# Shaping a minibinder against a DUF3846 domain-containing protein

The target was a DUF3846 domain-containing protein from Eubacteriales, and the sequence used may be a single domain of it.

Target sequence: MMKNENTIKVLKIEPGKMPYEKEMVNDLEGIQAEVEGMFECVYLDNNCIAVVNEEGKLNGMELNRRIGNDIIAGPFFICGDSDDGEFISLTDEQMEVFASEFKDAPVFSGDEPEAQPRMIVTSFNY

The binding site combined helical residues (Leu28, Ile31, Gln32), strand residues (including Phe39, Cys41, Tyr43 and Phe87) and an acidic stretch from Asp81 to Glu86 that contained Gly85. The 70-residue minibinder met it through its second and third helices.

Starting binder: SLEALFPNPEAKAVARRIVQILEEAYANPGITEDQIRAQFKEALQTVTNEDDRRDLKKAWIVRLLEYAAQ

Here is the predicted structure of the unmutated complex.
Amino acid sequence: MMKNENTIKVLKIEPGKMPYEKEMVNDLEGIQAEVEGMFECVYLDNNCIAVVNEEGKLNGMELNRRIGNDIIAGPFFICGDSDDGEFISLTDEQMEVFASEFKDAPVFSGDEPEAQPRMIVTSFNY
Amino acid sequence: SLEALFPNPEAKAVARRIVQILEEAYANPGITEDQIRAQFKEALQTVTNEDDRRDLKKAWIVRLLEYAAQ
Repeated sequence: MMKNENTIKVLKIEPGKMPYEKEMVNDLEGIQAEVEGMFECVYLDNNCIAVVNEEGKLNGMELNRRIGNDIIAGPFFICGDSDDGEFISLTDEQMEVFASEFKDAPVFSGDEPEAQPRMIVTSFNY
Repeated sequence: SLEALFPNPEAKAVARRIVQILEEAYANPGITEDQIRAQFKEALQTVTNEDDRRDLKKAWIVRLLEYAAQ
């Protein structure tokens, strides 16, 4: 045996690589292993979520893909969004949509404004 | 407090409900994850603003996963 019911089918997206389908363990340890740290959710179209490393840029991870107005650093995955507030498997249609959208791994210079971690400026308000 | 992040009264009520559901689950190990999820799903139905729904679901899943990891 065997996969149990605690796995979900996702689209895995790694820096510099073509996206690929994989099954992952759908619990905190499994999610953190996939993104290599604490995670953040970025909601996408088609009832999907990008689950990303929340500190990827701060931790110096390799720049991966653009999502909206941001650049994501480090490995991430896309899963389905449920009305129950849980991560669920992608449908075949959702898998195809996002595999196509993210198929090309862009080249980043590292100087893009969106590549920089957010700075907290608390002592400079004068 | 989670509810302070939600100015909309309906969303604020669900934010309070998230905390309550998980506090009850911590206090009562007989409550199943299916029951916990069902209570959140019921509460979320009252919120129509899509941004609030997404923010509540995000807050929920983080807390639920932390609870389940105990």

All structures and binding changes described here came from a computational model, and none was measured. Each round made one substitution in the binder and compared the result with the incumbent, the best design up to that point.

## Helix 3 against the target's strands

Round 1 tried K58R in helix 3, which was predicted to weaken binding. Like the lysine, the arginine formed a salt bridge with target Glu40 and lay against target Cys41. However, the binder moved: its Ile61 reached target Gly85, while its Phe40 and Lys41 lost their packing against target Asp84. The larger charged group may have fitted only at the expense of these helix 2 contacts.

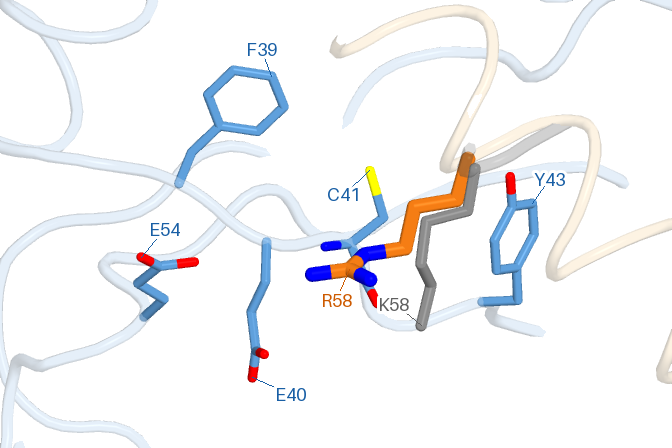
K58R near target Glu40, Cys41 and Tyr43, with the old side chain in gray, the new one in orange and target residues in blue. Each close-up shows one of several predicted models, with close polar atoms joined by dashes; some don't hold up in repeat predictions, and the text doesn't count them.

In round 2, R54W, a turn earlier in the same helix, ranked far lower. Arg54 had rested against target Tyr43, but the tryptophan variant could not be placed reliably on the target. A rigid double ring may have been too bulky where a flexible chain had fitted.

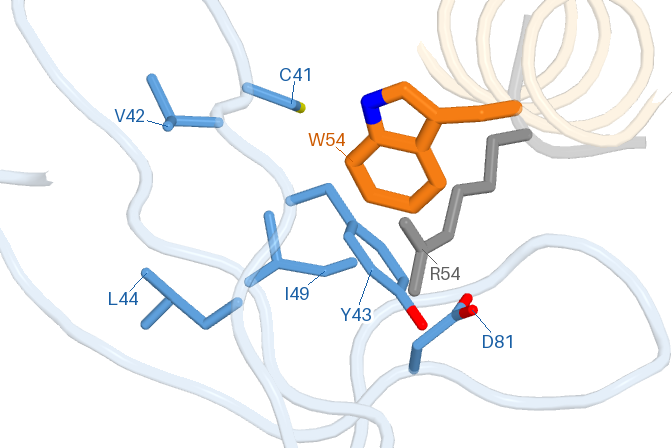
R54W with target Cys41, Tyr43, Leu44 and Ile49.

Round 3 put a small residue there, R54V, and was disfavored by the calculation. Valine still touched target Tyr43, but the binder settled differently. Despite some new contacts, its Phe40 left target Asp84 and its Leu65 left target Leu28. Since both hydrophobic replacements fared worse, arginine's reach, flexibility or charge probably mattered, and Arg54 stayed.

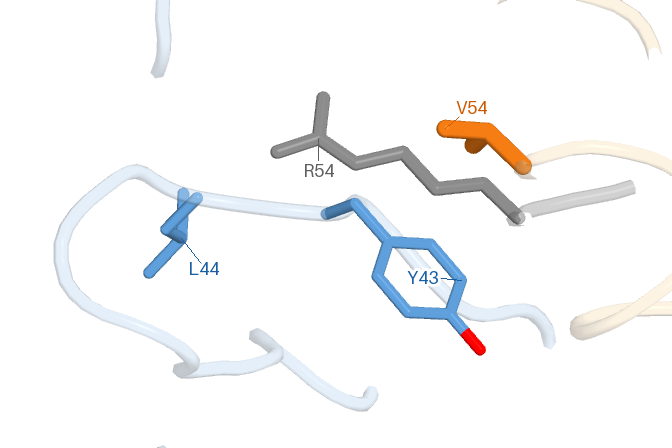
R54V beside target Tyr43 and Leu44.

## Around the acidic loop

The round 4 substitution, F40N in helix 2, was predicted to destabilize the complex severely. Phe40 had leaned on target Asp84, and with asparagine the model found no convincing bound arrangement. Replacing a large hydrophobic ring with a small polar amide may have disturbed the binder's own packing as well as the interface.

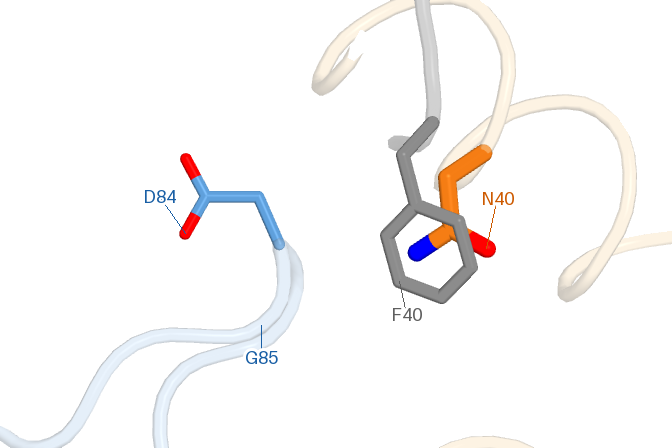
F40N near target Asp84 and Gly85.

L44I, a turn further along helix 2, left the ranking essentially unchanged in round 5. Leucine and isoleucine both only grazed target Asp83, so rearranging the branches of this side chain apparently offered little. The incumbent was kept.

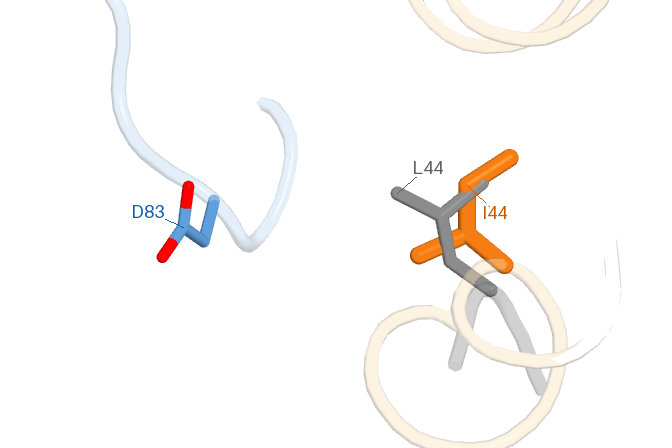
L44I near target Asp83.

Round 6 made the conservative substitution R53K in helix 3, and the design ranked lower. Neither side chain had a lasting contact with the target, although binder Val62 lost its contact with target Phe39. The local contacts did not explain this result.

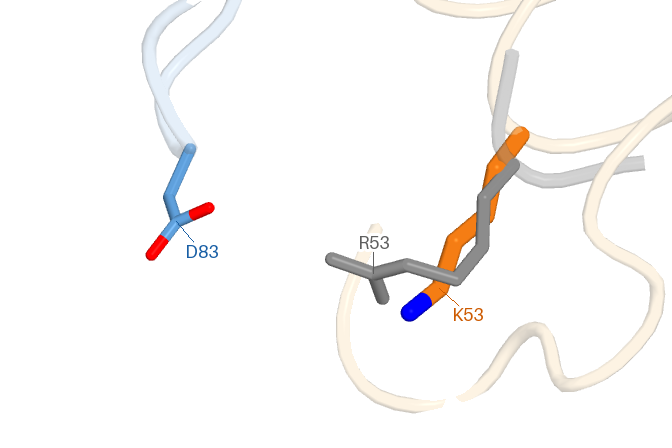
R53K near target Asp83.

## The hydrophobic face of helix 3

With L65M in round 7, the binder was predicted to bind more weakly. Leu65 had nestled among target Asp27, Leu28, Ile31 and Phe39. Methionine traded Phe39 for the polar Asn26, while binder Ile61 picked up target Gly85 and Glu86. Branched leucine probably filled this largely hydrophobic patch better than the slimmer, more flexible methionine.

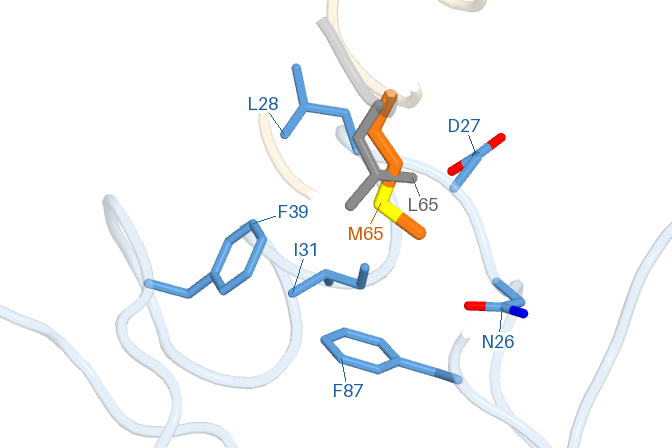
L65M among target Asn26, Asp27, Leu28, Ile31 and Phe39.

Round 8 introduced W60F, which was predicted to stabilize the complex and became the incumbent. Both rings lay against target Gly85, so the differences arose nearby. Binder Lys57 gained a salt bridge with target Asp83, Ile61 reached target Gly85, and Arg37 met target Asp84, although binder Phe40 lost its contact there. The smaller ring may have let its neighbors sit better against the acidic loop.

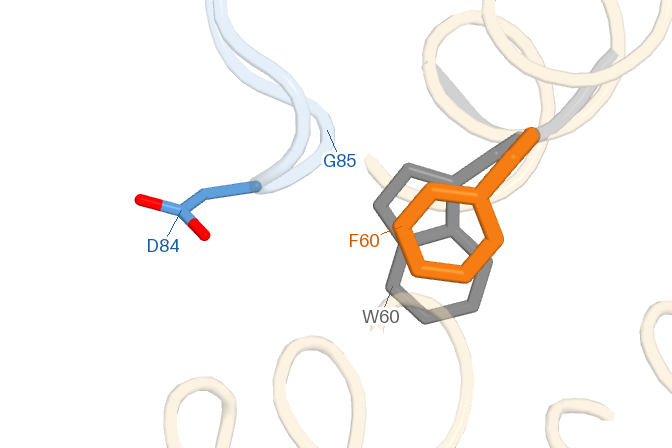
W60F beside target Asp84 and Gly85.

Next door, I61Y was favored by the calculation in round 9 and was carried forward with Phe60. Tyrosine kept the isoleucine's contacts with target Gly85, Glu86 and Phe87 and added a hydrogen bond to the Phe87 backbone. Glycine leaves the main chain exposed, which plausibly suited a flat ring bearing a polar group.

The binder also repositioned. Its Asp55 formed a hydrogen bond with target Tyr43, and its Lys57 bonded to the backbone of target Asp83 and rested against Asp84. In exchange, it gave up contacts present in the previous incumbent: Arg37 with target Asp84, a salt bridge from Arg53 to target Asp83, and a backbone hydrogen bond from Arg54 to target Tyr43.

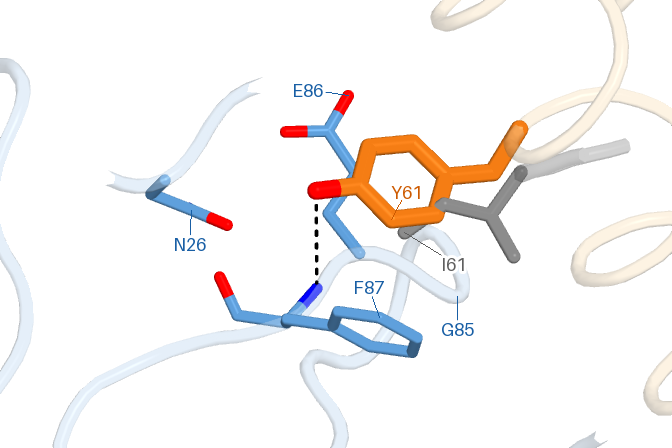
I61Y with target Asn26, Gly85, Glu86 and Phe87.

## Facing target Gly85 and Phe87

Round 10 revisited K58R, which this time ranked about level with the incumbent and was not adopted. Lys58 by now formed a salt bridge with target Asp81 and a hydrogen bond to the backbone of target Gly85. Arginine preserved both. It lost contact with target Cys41 and Ile49, while binder Tyr61 gained a hydrogen bond to target Asn26. The contrast with round 1 showed that a substitution's predicted effect could depend on its surroundings.

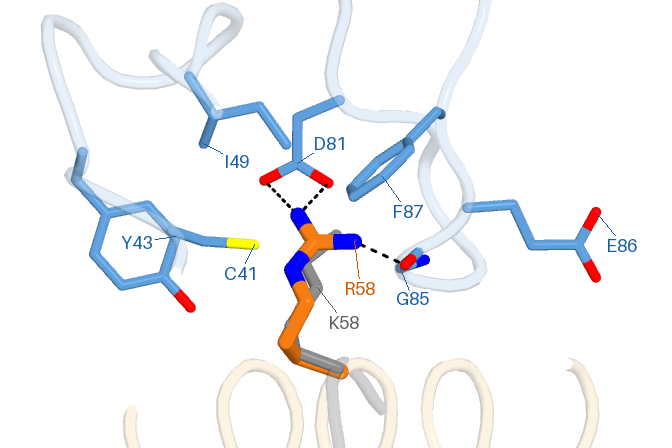
K58R with target Cys41, Ile49, Asp81, Gly85 and Phe87.

Y61L, in round 11, was predicted to weaken binding sharply. Leucine still touched target Gly85 and Phe87, but it lost Glu86 and had no way to replace the side-chain hydrogen bond. As the binder moved, its Asp55 separated from target Tyr43, and its Lys57 exchanged the backbone bond to target Asp83 for a salt bridge with Asp81. Hydrophobic contact alone seemed insufficient here.

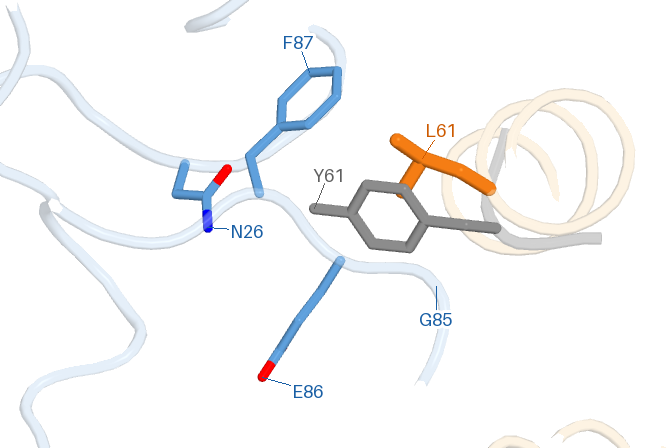
Y61L near target Gly85, Glu86 and Phe87.

Round 12 tested Y61R, and it too ranked far lower. Arginine touched target Glu86 and Phe87 but left Gly85, and its hydrogen bond went to target Asn26 instead of the Phe87 backbone. The binder again shifted and lost the hydrogen bonds made by its Asp55 and Lys57, despite a new salt bridge from its Arg37 to target Asp84. Tyrosine's combination of ring and hydroxyl seemed to support the wider network, so it stayed.

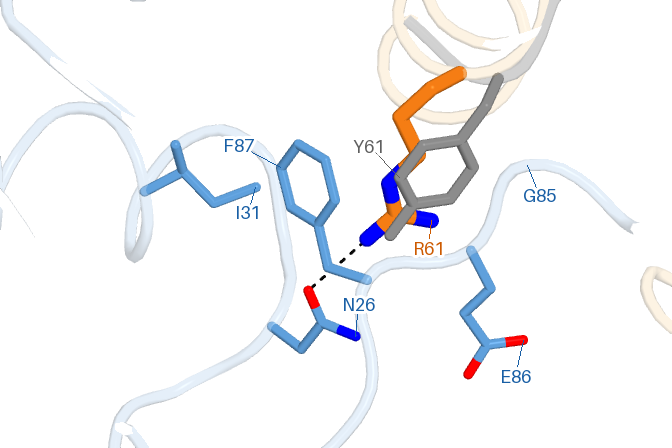
Y61R with target Asn26, Ile31, Gly85, Glu86 and Phe87.

## Around the rim of the interface

A38S in helix 2 made no appreciable difference to predicted binding in round 13. Neither alanine nor serine engaged the target consistently, so the added hydroxyl had no partner there. Binder Lys58 gained a contact with target Tyr43, but the incumbent remained.

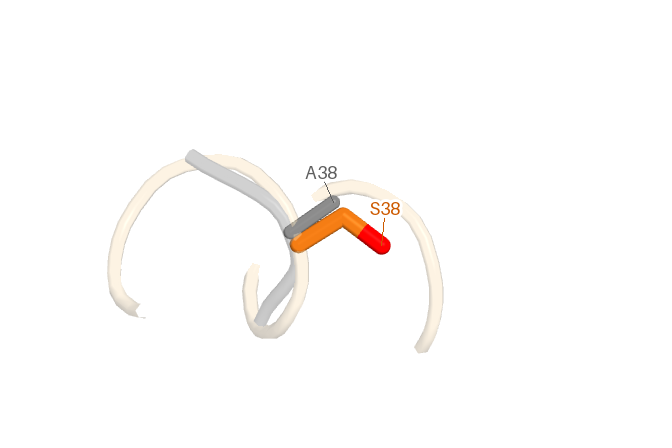
A38S, with no target residue close enough to be drawn.

In round 14, the calculation was indifferent to E66R, near the end of helix 3, and it was set aside. Glu66 had only brushed target Leu28, whereas arginine lay against it. That extra contact and the reversal of charge apparently counted for little beside a hydrophobic residue.

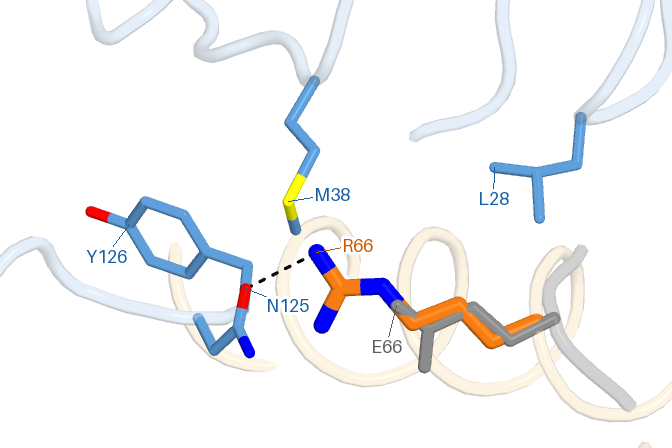
E66R near target Leu28, Met38, Asn125 and Tyr126.

Round 15 brought K57Y in helix 3, which was predicted to destabilize the complex. Tyrosine kept the contact with target Asp84 but lost the lysine's hydrogen bond to the backbone of target Asp83. A flexible, positively charged donor probably suited this acidic loop better than a neutral ring.

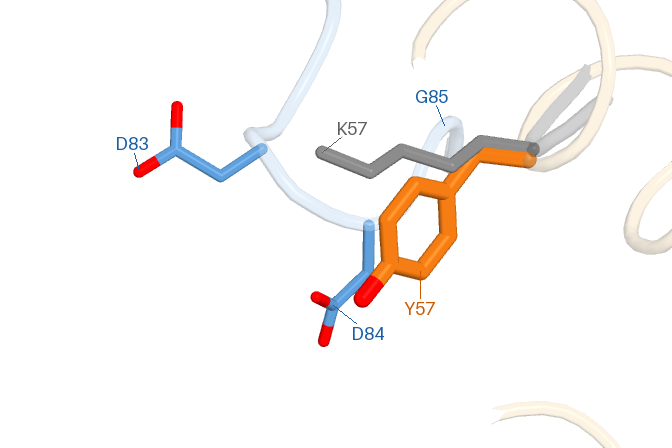
K57Y beside target Asp83, Asp84 and Gly85.

E66Y, the round 16 substitution, was predicted to strengthen binding and joined the incumbent. Where glutamate had hardly reached target Leu28, tyrosine lay against both Leu28 and Met38 and formed a hydrogen bond with target Gln32. Its ring could cover nonpolar surface while its hydroxyl found a polar partner, which may explain why it helped where arginine had not.

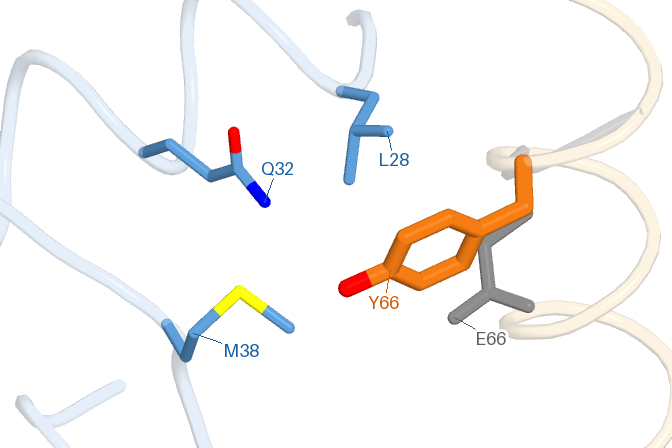
E66Y with target Leu28, Gln32 and Met38.

Round 17 tried E33L in helix 2, and the ranking held about steady. Neither residue kept up a contact with the target, so the added hydrophobic surface seemed to have nothing to bury against. Glu33 was retained.

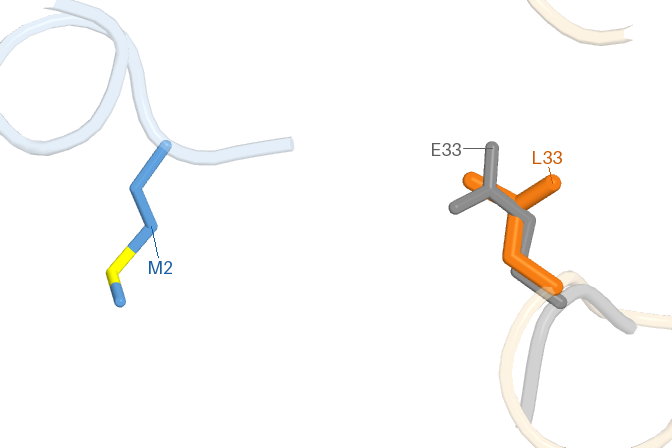
E33L near target Met2.

## Position 58 and target Asp81

In round 18, K58Y was strongly disfavored by the calculation. Tyrosine touched target Cys41 and Tyr43 but lost the contact with Ile49, the salt bridge with Asp81 and the hydrogen bond to the Gly85 backbone. Binder Tyr61 also lost its bond to the backbone of target Phe87, and new contacts from binder Leu65 to target Leu28 and Phe39 did not compensate. Arginine had preserved the polar interactions in round 10, suggesting that this position needed a positively charged donor.

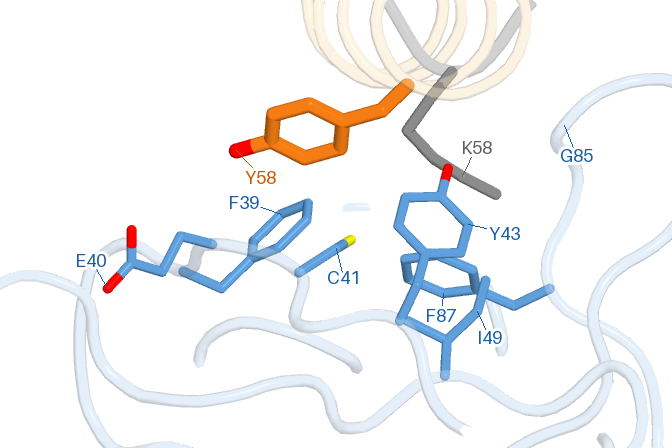
K58Y among target Cys41, Tyr43, Ile49, Gly85 and Phe87.

## What this target wants from a binder

The best design was the round 16 incumbent, carrying W60F, I61Y and E66Y. It ranked far higher than the starting binder, and its interface was predicted with confidence.

Final binder: SLEALFPNPEAKAVARRIVQILEEAYANPGITEDQIRAQFKEALQTVTNEDDRRDLKKAFYVRLLYYAAQ

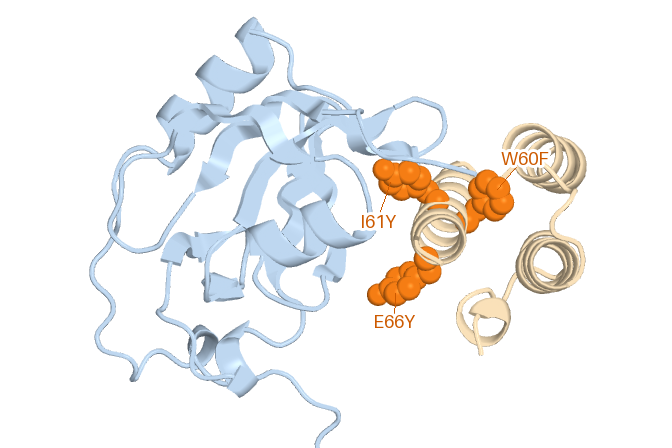
The final complex, with the target in pale blue, the binder in pale orange and side chains that differ from the start as orange spheres.

Helix 3 carried most of the interface, supported by a salt bridge from Arg37 in helix 2 to target Glu86. Facing the acidic stretch, the predictions favored long, positively charged donors: binder Lys57 at the backbone of target Asp83, and Lys58 at target Asp81 and Gly85. They favored tyrosine where a ring could both pack and form a hydrogen bond, at position 61 against target Gly85 to Phe87 and at position 66 against target Leu28, Met38 and Gln32.

The predictions also preferred phenylalanine to tryptophan at position 60, leucine to methionine at 65, and arginine to the alternatives tried at 53 and 54. Binder Asp55 bonded to target Tyr43, while Val62 and Ala69 met target Phe39 and Leu28, though these three were never varied.

The largest predicted losses came from removing the ring at binder position 40 or 61, or from introducing a bulky aromatic at 54 or 58. Tyrosine at 57 was also disfavored, and the peripheral substitutions at 33, 38 and 44 offered no predicted gain.